Biochemist: A tyrosine stands on one strand of our target, a Bradyrhizobium transporter, right beside a loop leucine. The binder is a 66-residue minibinder.

The target sequence is MTWTSFVAPIARLRDLVRSGLPATTAGLTIGLLALSPSARADDPASPDPGAPDKSGYTLLNPTPDDQMRKFTPDRPAKGFSVRTIDAGHFELEMDTFNYTYSKYLGVTTHSFQTLDPTFKIGVTNWADVEVQFNGLQASRSFDALSGAGTESGAGFGDILLRTKINLIGNDGGPVGFAIIPYVKLPSSAPVISNGVVEGGLIAPLALRLPQDYLVTLMTEVDALKDSANHREANFVNLIGVSHPLPGIEGANATVELFSAVGSDRAAPPIYTFDLGMNFRIDKHTILDVGLNLGLNNAAPKVQIYTGISARF

The starting binder is MSDRELNRQFLRQLFAIIRQEARKMMDPHNQRRHPRNMVRRARRLFERYRDSPAVRRSYRRFLREL

Predicted complex (target, then binder):
């Protein structure tokens, strides 16, 4: 069985994404929803009188366990959750296994990653700090273009530092919104790292719809830099839909359309179709599996991963 | 150095760039950057070899296949 046997729906999605519709639509949608009277009218201006006041919890005054919000990891999606980890609590998210198959101009690459934790700590009721390690990576490539032999490599990737700031809907409601500034440090070996500091801003929007549908719209702007001090921009947009799996207690499924478009006109965009499932083991532990399918030649052909998320 | 040898050097280095950028795509969070950095780095590499006809052919194929 080949992936091409199931390509027809993916090709229709690819055409929609390549038209620029998701990138322009997602950016405009987030703007309109943020300014929409209906979205603002559905967001309570003040706390629910029956809900506990959580505003006083901090890193040194943790949220009591019975007041912790729903555990909502970012994994396995590319889209970010709008919910922060509760003040004074920790979270770990990581791959247990990650495989990527890429092919560019006859260069075939098989890549594996593990030991790539993201640690999160709640600083306030509305903000957390996150450190992502891009893990132990191993790859093997061969190049049919030049007749060059197989090349292999291993090492750790760069470190990312993020802050998630929830502006709306951290503890529920029909709309959630967060902003996530981040920086990437060139912490890995020179052969692996691009040697520069990069950064960006991520803005996820969550829409909780009737019948347990969750729609995620996300935009991201990345400030990229080369060693010649030129800056370039990258724009990410995605739309995802999540829903509980019927008949499987604690299971949830997600589908996403993802686009990344750079300011460099010579660089092709990336489009992917993403699938994910997660399985709640208990209140604080979730297992997941993900699959990303490239919709154009510039994207990795397939990525398959499994992982775990846990909070403490 | 011959045109064939220059092209072999170029492709070896281009291959290393492809491998390095493909590693970044293994993390779902990092997939956002992959082909943009690859193209940018490949262009910079190509500038060092641009007078080689074989390298120009390889580089044009790289861009076309993306």
């Amino acid at each position: 069985m080949t992936w091409t046997s199931f390509v027809a729906p993916i090709a229709r999605l690819r055409d929609l994404v390549r038209s620029g519709l998701p990138a322009t639509t997602a950016g405009l949608t987030i703007g309109l929803l943020a300014l929409s009277p209906s979205a603002r009218a559905d967001d309570p201006a003040s706390p629910d009188p029956g809900a506990p006041d959580k505003s006083g919890y901090t890193l040194l005054n943790p949220t009591p366990d019975d007041q912790m919000r729903k555990f909502t990891p970012d994994r396995p999606a590319k889209g970010f959750s709008v919910r922060t980890i509760d003040a004074g609590h920790f979270e770990l998210e990581m791959d247990t296994f990650n495989y990527t198959y890429s092919k560019y101009l006859g260069v075939t690459t098989h890549s594996f990653q593990t030991l790539d934790p993201t640690f999160k700590i709640g600083v306030t009721n509305w903000a957390d700090v996150e450190v992502q390690f891009n893990g132990l990576q191993a790859s093997r490539s061969f190049d049919a273009l030049s007749g060059a032999g197989t090349e292999s490599g291993a090492g750790f990737g760069d470190i990312l530092l993020r802050t998630k700031i929830n502006l709306i809907g951290n503890d529920g409601g029909p709309v959630g919104f967060a902003i996530i500034p981040y920086v990437k440090l060139p912490s890995s070996a020179p052969v692996i790292s691009n040697g520069v500091v990069e950064g960006g801003l991520i803005a996820p929007l969550a829409l909780r719809l009737p019948q347990d549908y969750l729609v995620t719209l996300m935009t991201e702007v990345d400030a990229l830099k080369d060693s010649a001090n030129h800056r370039e921009a990258n724009f990410v947009n995605l739309i995802g839909v999540s829903h509980p799996l019927p008949g499987i207690e604690g299971a949830n499924a997600t589908v996403e359309l993802f686009s990344a478009v750079g300011s460099d006109r010579a660089a092709p965009p990336i489009y992917t179709f993403d699938l994910g499932m997660n399985f709640r083991i208990d209140k604080h532990t979730i297992l997941d599996v993900g699959l990303n399918l490239g919709l154009n030649n510039a994207a990795p052909k397939v990525q398959i991963y499994t992982g775990i998320s846990a909070r403490f | 150095m011959s045109d064939r040898e220059l092209n072999r050097q170029f492709l070896r280095q281009l291959f290393a760039i492809i491998r390095q950028e493909a590693r970044k795509m293994m993390d779902p969070h990092n997939q956002r950057r992959h082909p943009r950095n690859m193209v940018r780095r490949a262009r910079r590499l190509f500038e060092r070899y641009r007078d080689s006809p074989a390298v120009r052919r390889s580089y044009r194929r790289f861009l076309r296949e993306l």

How much of what follows is experimental?

Structural biologist: None. The structures and the effects on binding all come from a model, with no assay behind them.

Biochemist: What does Arg19Glu + Arg43His do, in the binder's first and second helices?

Structural biologist: It is predicted to impair binding. The pair reduces positive charge, but neither the start nor the mutant docks reliably, so contacts offer no explanation. The start remains the parent sequence, our best so far.

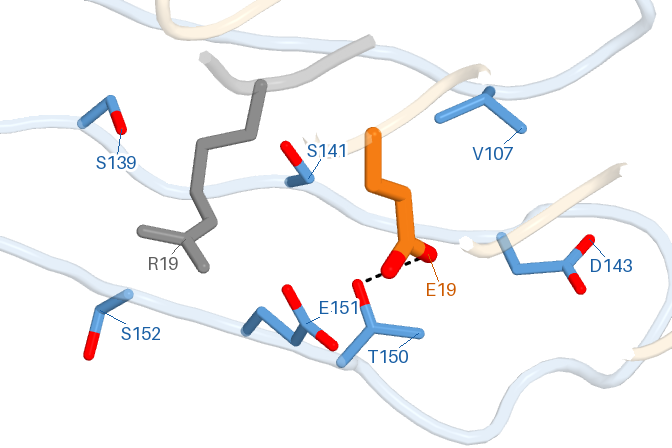
Arg19Glu near target Ser141, Asp143 and Glu151, with the old side chain gray, the new one orange and target residues blue. Only one of the repeated predictions is pictured each time, with dashes for its possible hydrogen bonds; only those that persist from model to model count as bonds in the text.

Biochemist: And Phe15Leu, in the first helix?

Structural biologist: Predicted affinity falls, so Phe15 stays. Leucine is still hydrophobic but gives up the aromatic ring. With the placement unresolved, I cannot say what that ring touches.

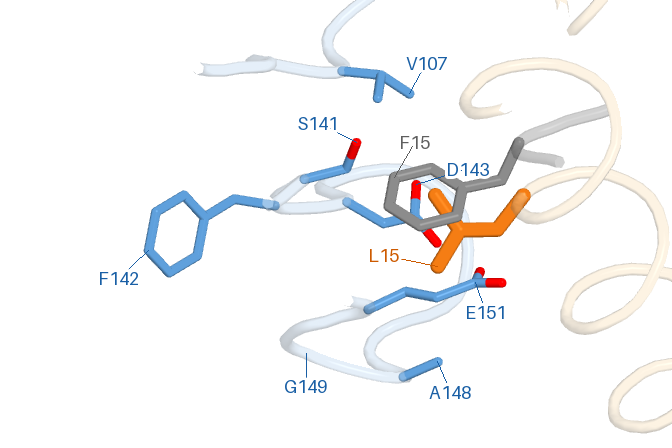
Phe15Leu near target Val107, Phe142 and Asp143.

Biochemist: What about Ile18Glu + Arg33Phe?

Structural biologist: This mutant is also predicted to impair binding and is set aside. The first helix trades a hydrophobic group for a charge and the second does the reverse, with no dependable interface to show which matters.

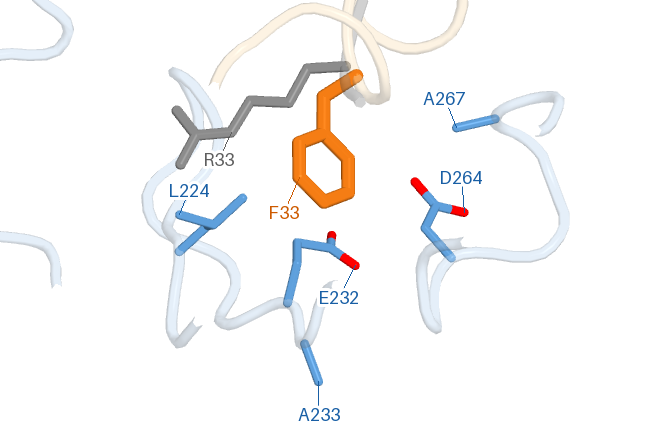
Arg33Phe near target Leu224, Glu232 and Asp264, with the old binder laid onto the new pose.

Biochemist: Arg43Met + Glu65Asn, in the second and third helices?

Structural biologist: Predicted affinity falls, leaving the parent sequence unchanged. Both mutations remove a charge, but the docking is still too uncertain to interpret.

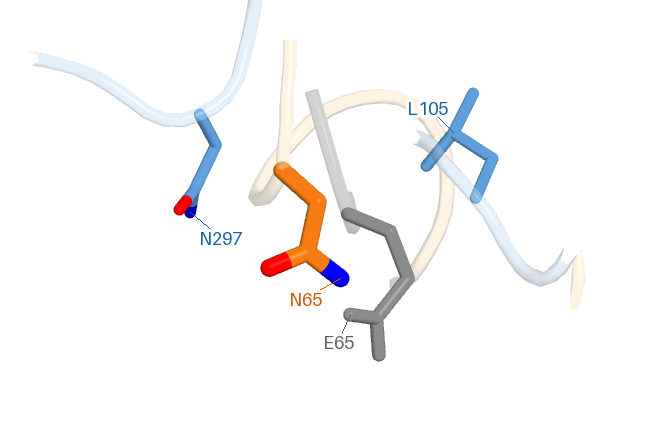
Glu65Asn near target Leu105 and Asn297.

Biochemist: How does Phe15Tyr + Arg32Tyr fare?

Structural biologist: It is predicted to improve binding and becomes the parent sequence. A credible placement now emerges. Binder Tyr15 lies against target Val107, Asp143 and Leu145, while Tyr32, in the second helix, rests on target Val236, Phe258 and Ala260. Broad rings plausibly suit these largely nonpolar patches, though I cannot divide the credit between them.

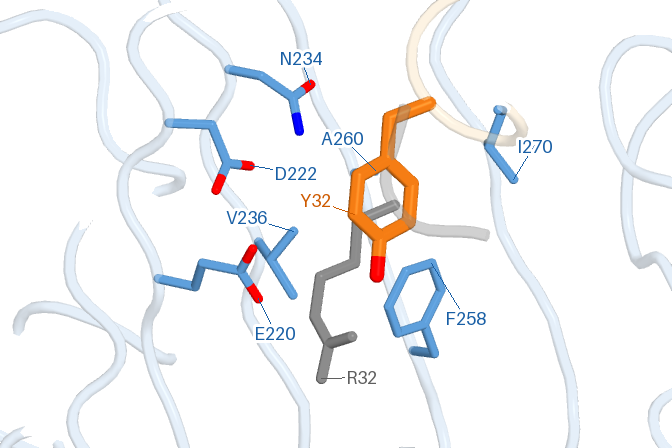
Arg32Tyr with target Val236, Phe258 and Ala260.

Biochemist: And Pro35Leu, a turn further along that helix?

Structural biologist: Predicted affinity rises sharply, and this is our new parent sequence. The proline touches target Pro268 and Ile270, whereas leucine meets Ala267, Ile270 and Ala298. Leucine reaches further and restores the backbone NH that a helix uses for hydrogen bonding, and either could help.

The whole binder also shifts. Its Tyr15 gains target Leu105, Met25 gains Tyr104, the tyrosine you mentioned, and Arg19 forms a salt bridge with Glu151. Meanwhile binder Ile18 leaves Leu105, and Arg19 leaves Phe142 and Gly149.

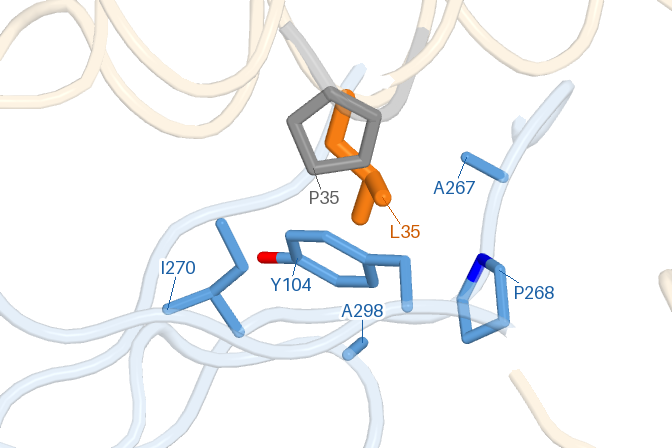
Pro35Leu with target Ala267, Pro268, Ile270 and Ala298.

Biochemist: What happens with Tyr15Glu + Met26Leu?

Structural biologist: Predicted affinity is about the same, so the parent sequence stands. Glu15 loses target Leu105 and sits close to the like charge of Asp143, but it hydrogen-bonds to the Leu145 backbone, which may compensate. In the binder's loop, Leu26 keeps target Ser111, Phe112 and Gln113, trading Asn98 and Thr100 for Gln137.

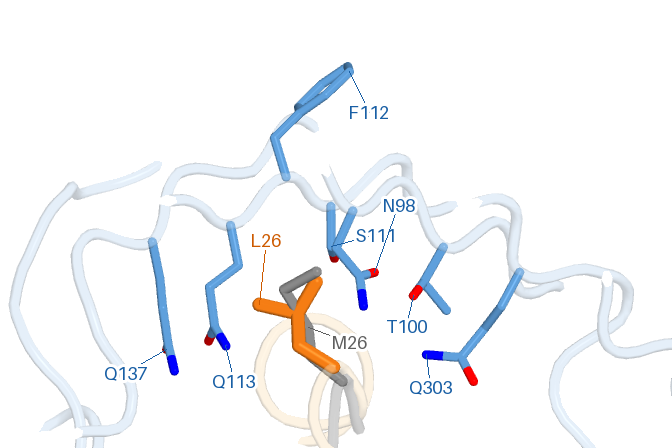
Met26Leu with target Asn98, Thr100, Ser111, Phe112, Gln113 and Gln137.

Biochemist: Tyr32Arg + Val39Leu, both in the second helix?

Structural biologist: That is predicted to impair binding severely, and we drop it. In the parent sequence, Tyr32 now lies on target Ala260, Val261, Gly262, Ala267 and Ile270, hydrogen-bonding to the backbones of Gly262 and Ala267. Arginine keeps those neighbors and adds a salt bridge to Glu232, while position 39 touches Ala267 either way. Binder Leu35 loses Ala267, but the contacts hardly explain so large a decline.

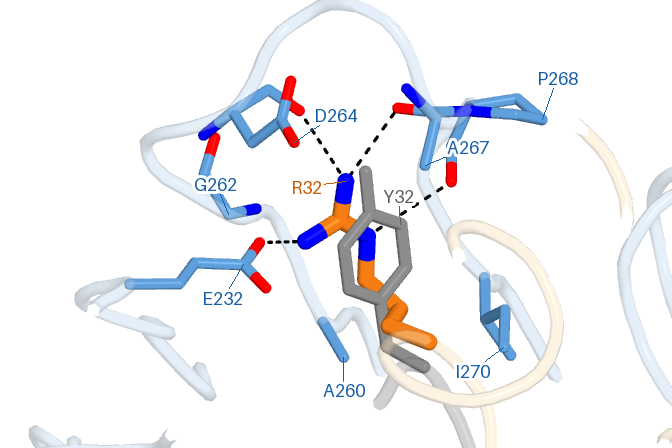
Tyr32Arg with target Glu232, Ala260, Gly262, Ala267 and Ile270.

Biochemist: How about Ile18Leu + Tyr32Met?

Structural biologist: Predicted affinity falls steeply, so neither is kept. Met32 still reaches target Ala260 and Ile270 but lacks the tyrosine's hydrogen bonds to the backbone. Leu18 keeps target Val107 and exchanges Tyr104 for Leu105. Hydrophobicity alone may be insufficient at 32, although the change at 18 could contribute.

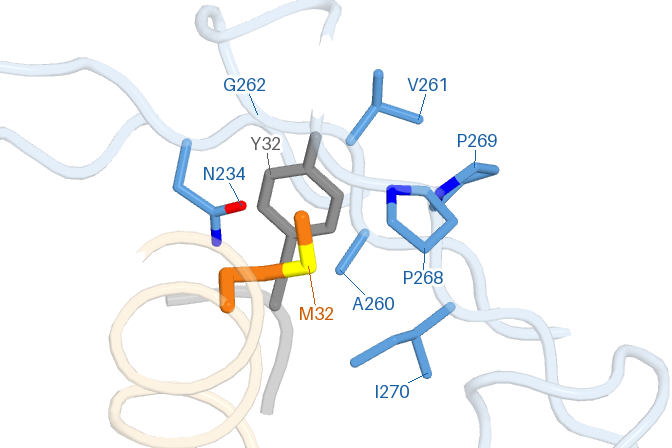
Tyr32Met with target Asn234, Ala260, Val261 and Ile270.

Biochemist: And Leu11Val + Leu66Arg, toward opposite ends of the binder?

Structural biologist: The pair is predicted to impair binding, and both leucines stay. Leu11 touches target Leu145, which the shorter valine no longer holds. Leu66 lies against target Tyr104 and Pro268, and arginine replaces that with a hydrogen bond to the Ala266 backbone. Lost nonpolar contact is a likely cost, and the Arg19 salt bridge to target Glu151 goes too.

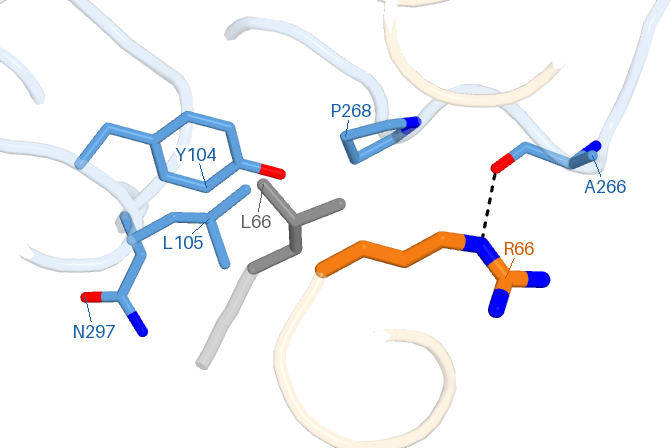
Leu66Arg with target Tyr104, Ala266 and Pro268.

Biochemist: What if both introduced tyrosines change, as in Tyr15Arg + Tyr32Arg?

Structural biologist: Predicted affinity falls a long way, and the tyrosines remain. Arg15 stays beside target Val107, Asp143 and Leu145 but loses Leu105. Arg32 again pairs with target Glu232, and binder Leu35 again loses Ala267. Since both Arg32 mutants fare so poorly, I suspect a flexible, charged chain cannot stand in for the ring, even with a salt bridge.

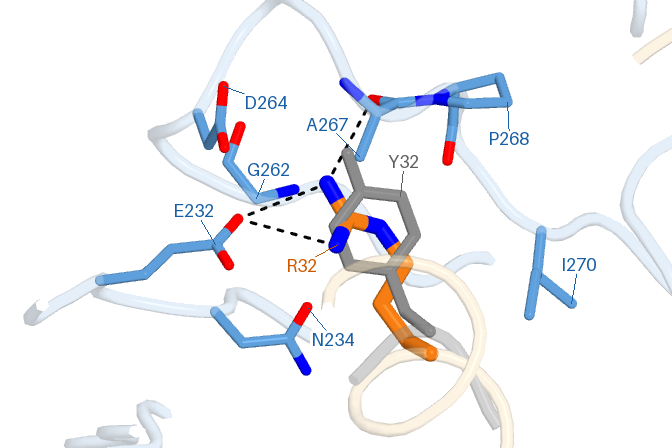
Tyr32Arg with target Glu232, Asn234, Ala267 and Ile270.

Biochemist: Pro28Ala + Arg44Leu, in the second helix?

Structural biologist: Predicted affinity hardly moves, so we keep the parent sequence. Alanine touches target Lys78 and Phe258 just as proline does. Arg44 only grazes target Ser227, and leucine finds no lasting partner, so little seems to be at stake there.

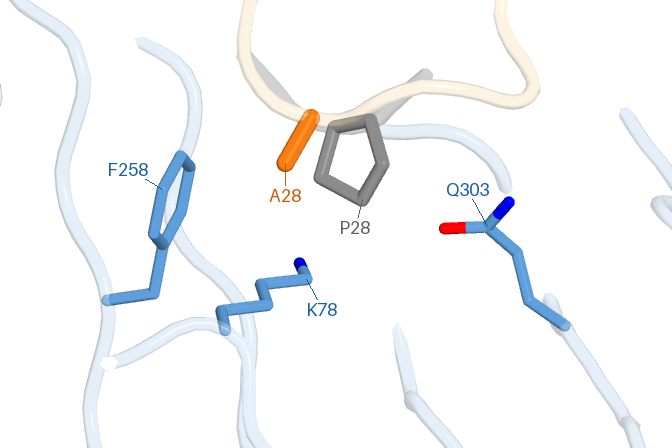
Pro28Ala with target Lys78 and Phe258.

Biochemist: What about Arg61Gln + Leu66Phe, near the C-terminus?

Structural biologist: It is predicted to impair binding and goes no further. Gln61 retains the arginine's contact with target Leu105, and Phe66 adds Ala298 to Tyr104 and Pro268. However, binder Tyr32 loses its hydrogen bond to target Ala267, and Leu35 loses touch with the same residue. The larger ring may nudge the second helix, though the lost charge at 61 could also matter.

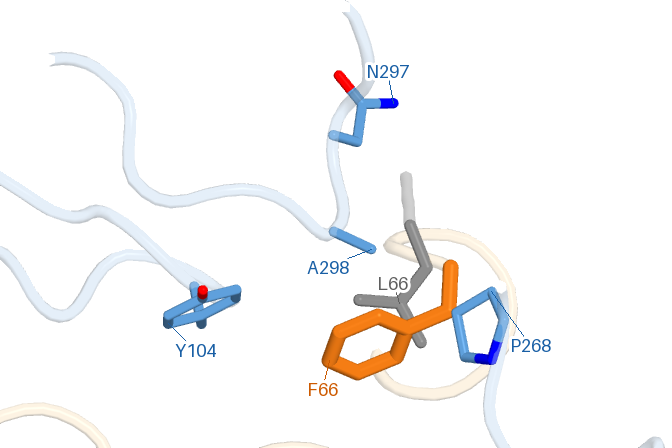
Leu66Phe with target Tyr104, Pro268 and Ala298.

Biochemist: Tyr15Val + Arg23His, in the first helix?

Structural biologist: Predicted affinity falls, and the parent sequence holds. Valine keeps target Val107 and Asp143 but misses Leu105 and Leu145. His23 forms hydrogen bonds to target Gln137 and Ser139, where arginine only brushes the surface. Position 15 may need the reach to Leu145 that tyrosine and glutamate share, but the histidine's effect is not separable.

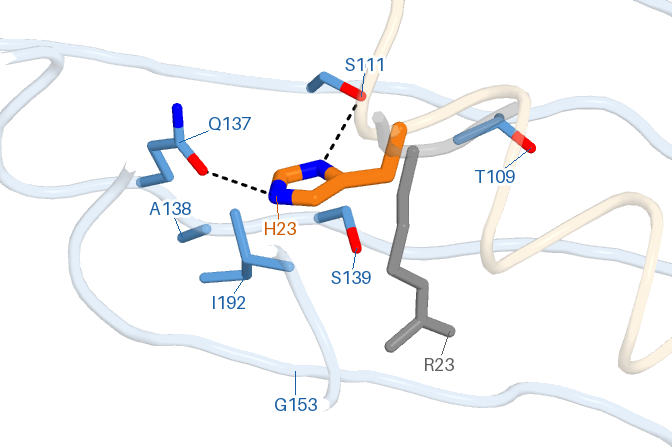
Arg23His with target Gln137, Ala138 and Ser139.

Biochemist: What does Met26Leu do by itself?

Structural biologist: It is predicted to leave binding essentially unchanged, so Met26 stays. Leucine again swaps target Asn98 and Thr100 for Gln137, and the backbone hydrogen bond to Gln303 survives. Either hydrophobic side chain seems acceptable, which suggests that Tyr15Glu was also roughly neutral in the earlier pair.

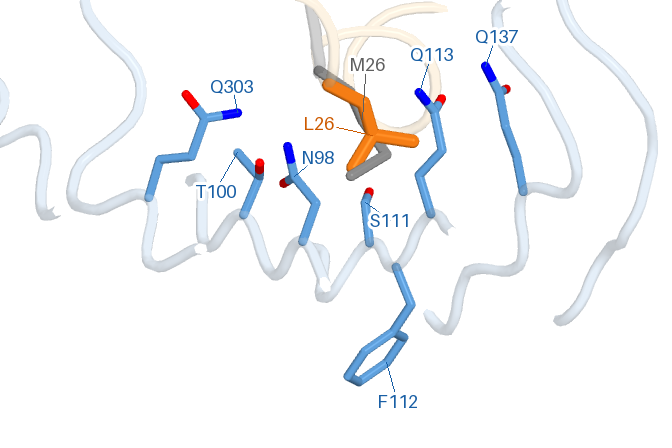
Met26Leu with target Ser111, Phe112, Gln113, Gln137 and Gln303.

Biochemist: And Arg23Leu + Tyr32Glu?

Structural biologist: This mutant is predicted to impair binding greatly and is discarded. Leu23 settles against target Ser139, Arg140, Glu151 and Ser152. Glu32 keeps only Ala260 of the tyrosine's partners and comes close to target Asp222. Lost packing and charge repulsion at 32 are plausible causes.

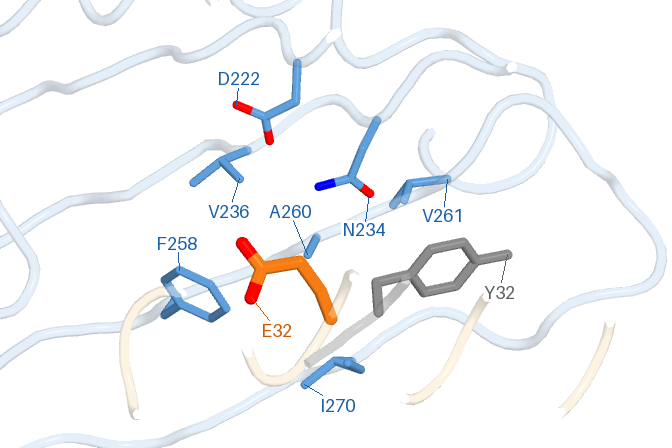
Tyr32Glu with target Asp222, Ala260 and Ile270.

Biochemist: How does Asn30Asp + Ser58Thr fare, in the second and third helices?

Structural biologist: Predicted affinity rises, and both mutations are carried forward. Asn30 has no regular partner, whereas aspartate forms a salt bridge with target Lys184, a positive charge that also lies near binder Arg33. Position 58 makes no persistent contact as serine or threonine. The bridge is the likelier cause, though it is not isolated. Elsewhere, binder Leu14 and Ile18 gain target Leu105, and Arg23 takes over from Arg19 at Glu151.

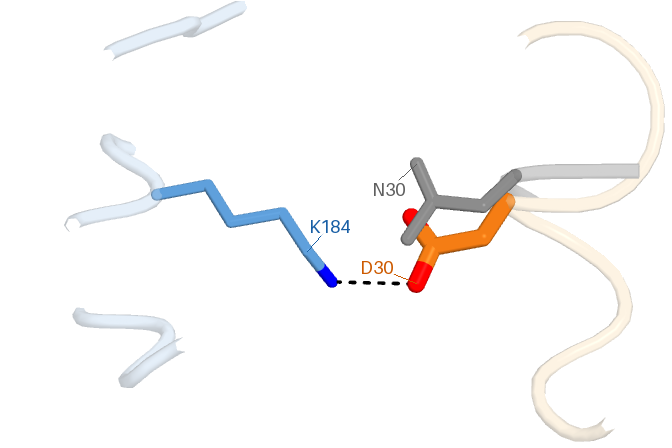
Asn30Asp with target Lys184.

Biochemist: Which design comes out best overall?

Structural biologist: That one, carrying Phe15Tyr + Asn30Asp + Arg32Tyr + Pro35Leu + Ser58Thr. Its predicted binding is far better than the start's, and its interface is modelled with confidence.

Its sequence is MSDRELNRQFLRQLYAIIRQEARKMMDPHDQYRHLRNMVRRARRLFERYRDSPAVRRTYRRFLREL

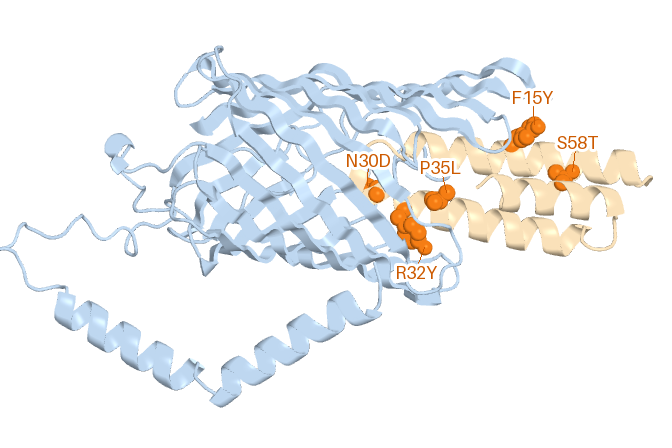
The final complex, with the target pale blue, the binder pale orange and side chains that differ from the start as orange spheres.

Biochemist: So what does this target want from a binder?

Structural biologist: The predictions favor nonpolar cover of two regions. Target Tyr104, Leu105, Val107 and Leu145 are met by binder Leu11, Leu14, Tyr15 and Ile18, with Phe62 and Leu66 joining from the other end. Position 15 seems to need length more than a ring, since glutamate is tolerated.

The region around target Ala267 and Ile270 takes tyrosine at 32 and leucine at 35, and that leucine is the one gain traced to a single mutation. In the final model, Tyr32 lies against target Leu224, Asn234, Gly262 and Ala267 and hydrogen-bonds to Glu232. Between the regions, methionine or leucine serves at 26.

The predictions also favor an acid at 30 facing target Lys184. Binder arginines at 19, 23, 33, 36 and 40 pair with target acids, including Asp143, Glu151, Glu198 and Glu232, though none is tested alone.

They argue against proline at 35 and against arginine, methionine or glutamate at 32, where every replacement of tyrosine, always with a second mutation, brings a large predicted loss. More tentatively, they discourage valine at 11 or 15, and arginine or phenylalanine at 66.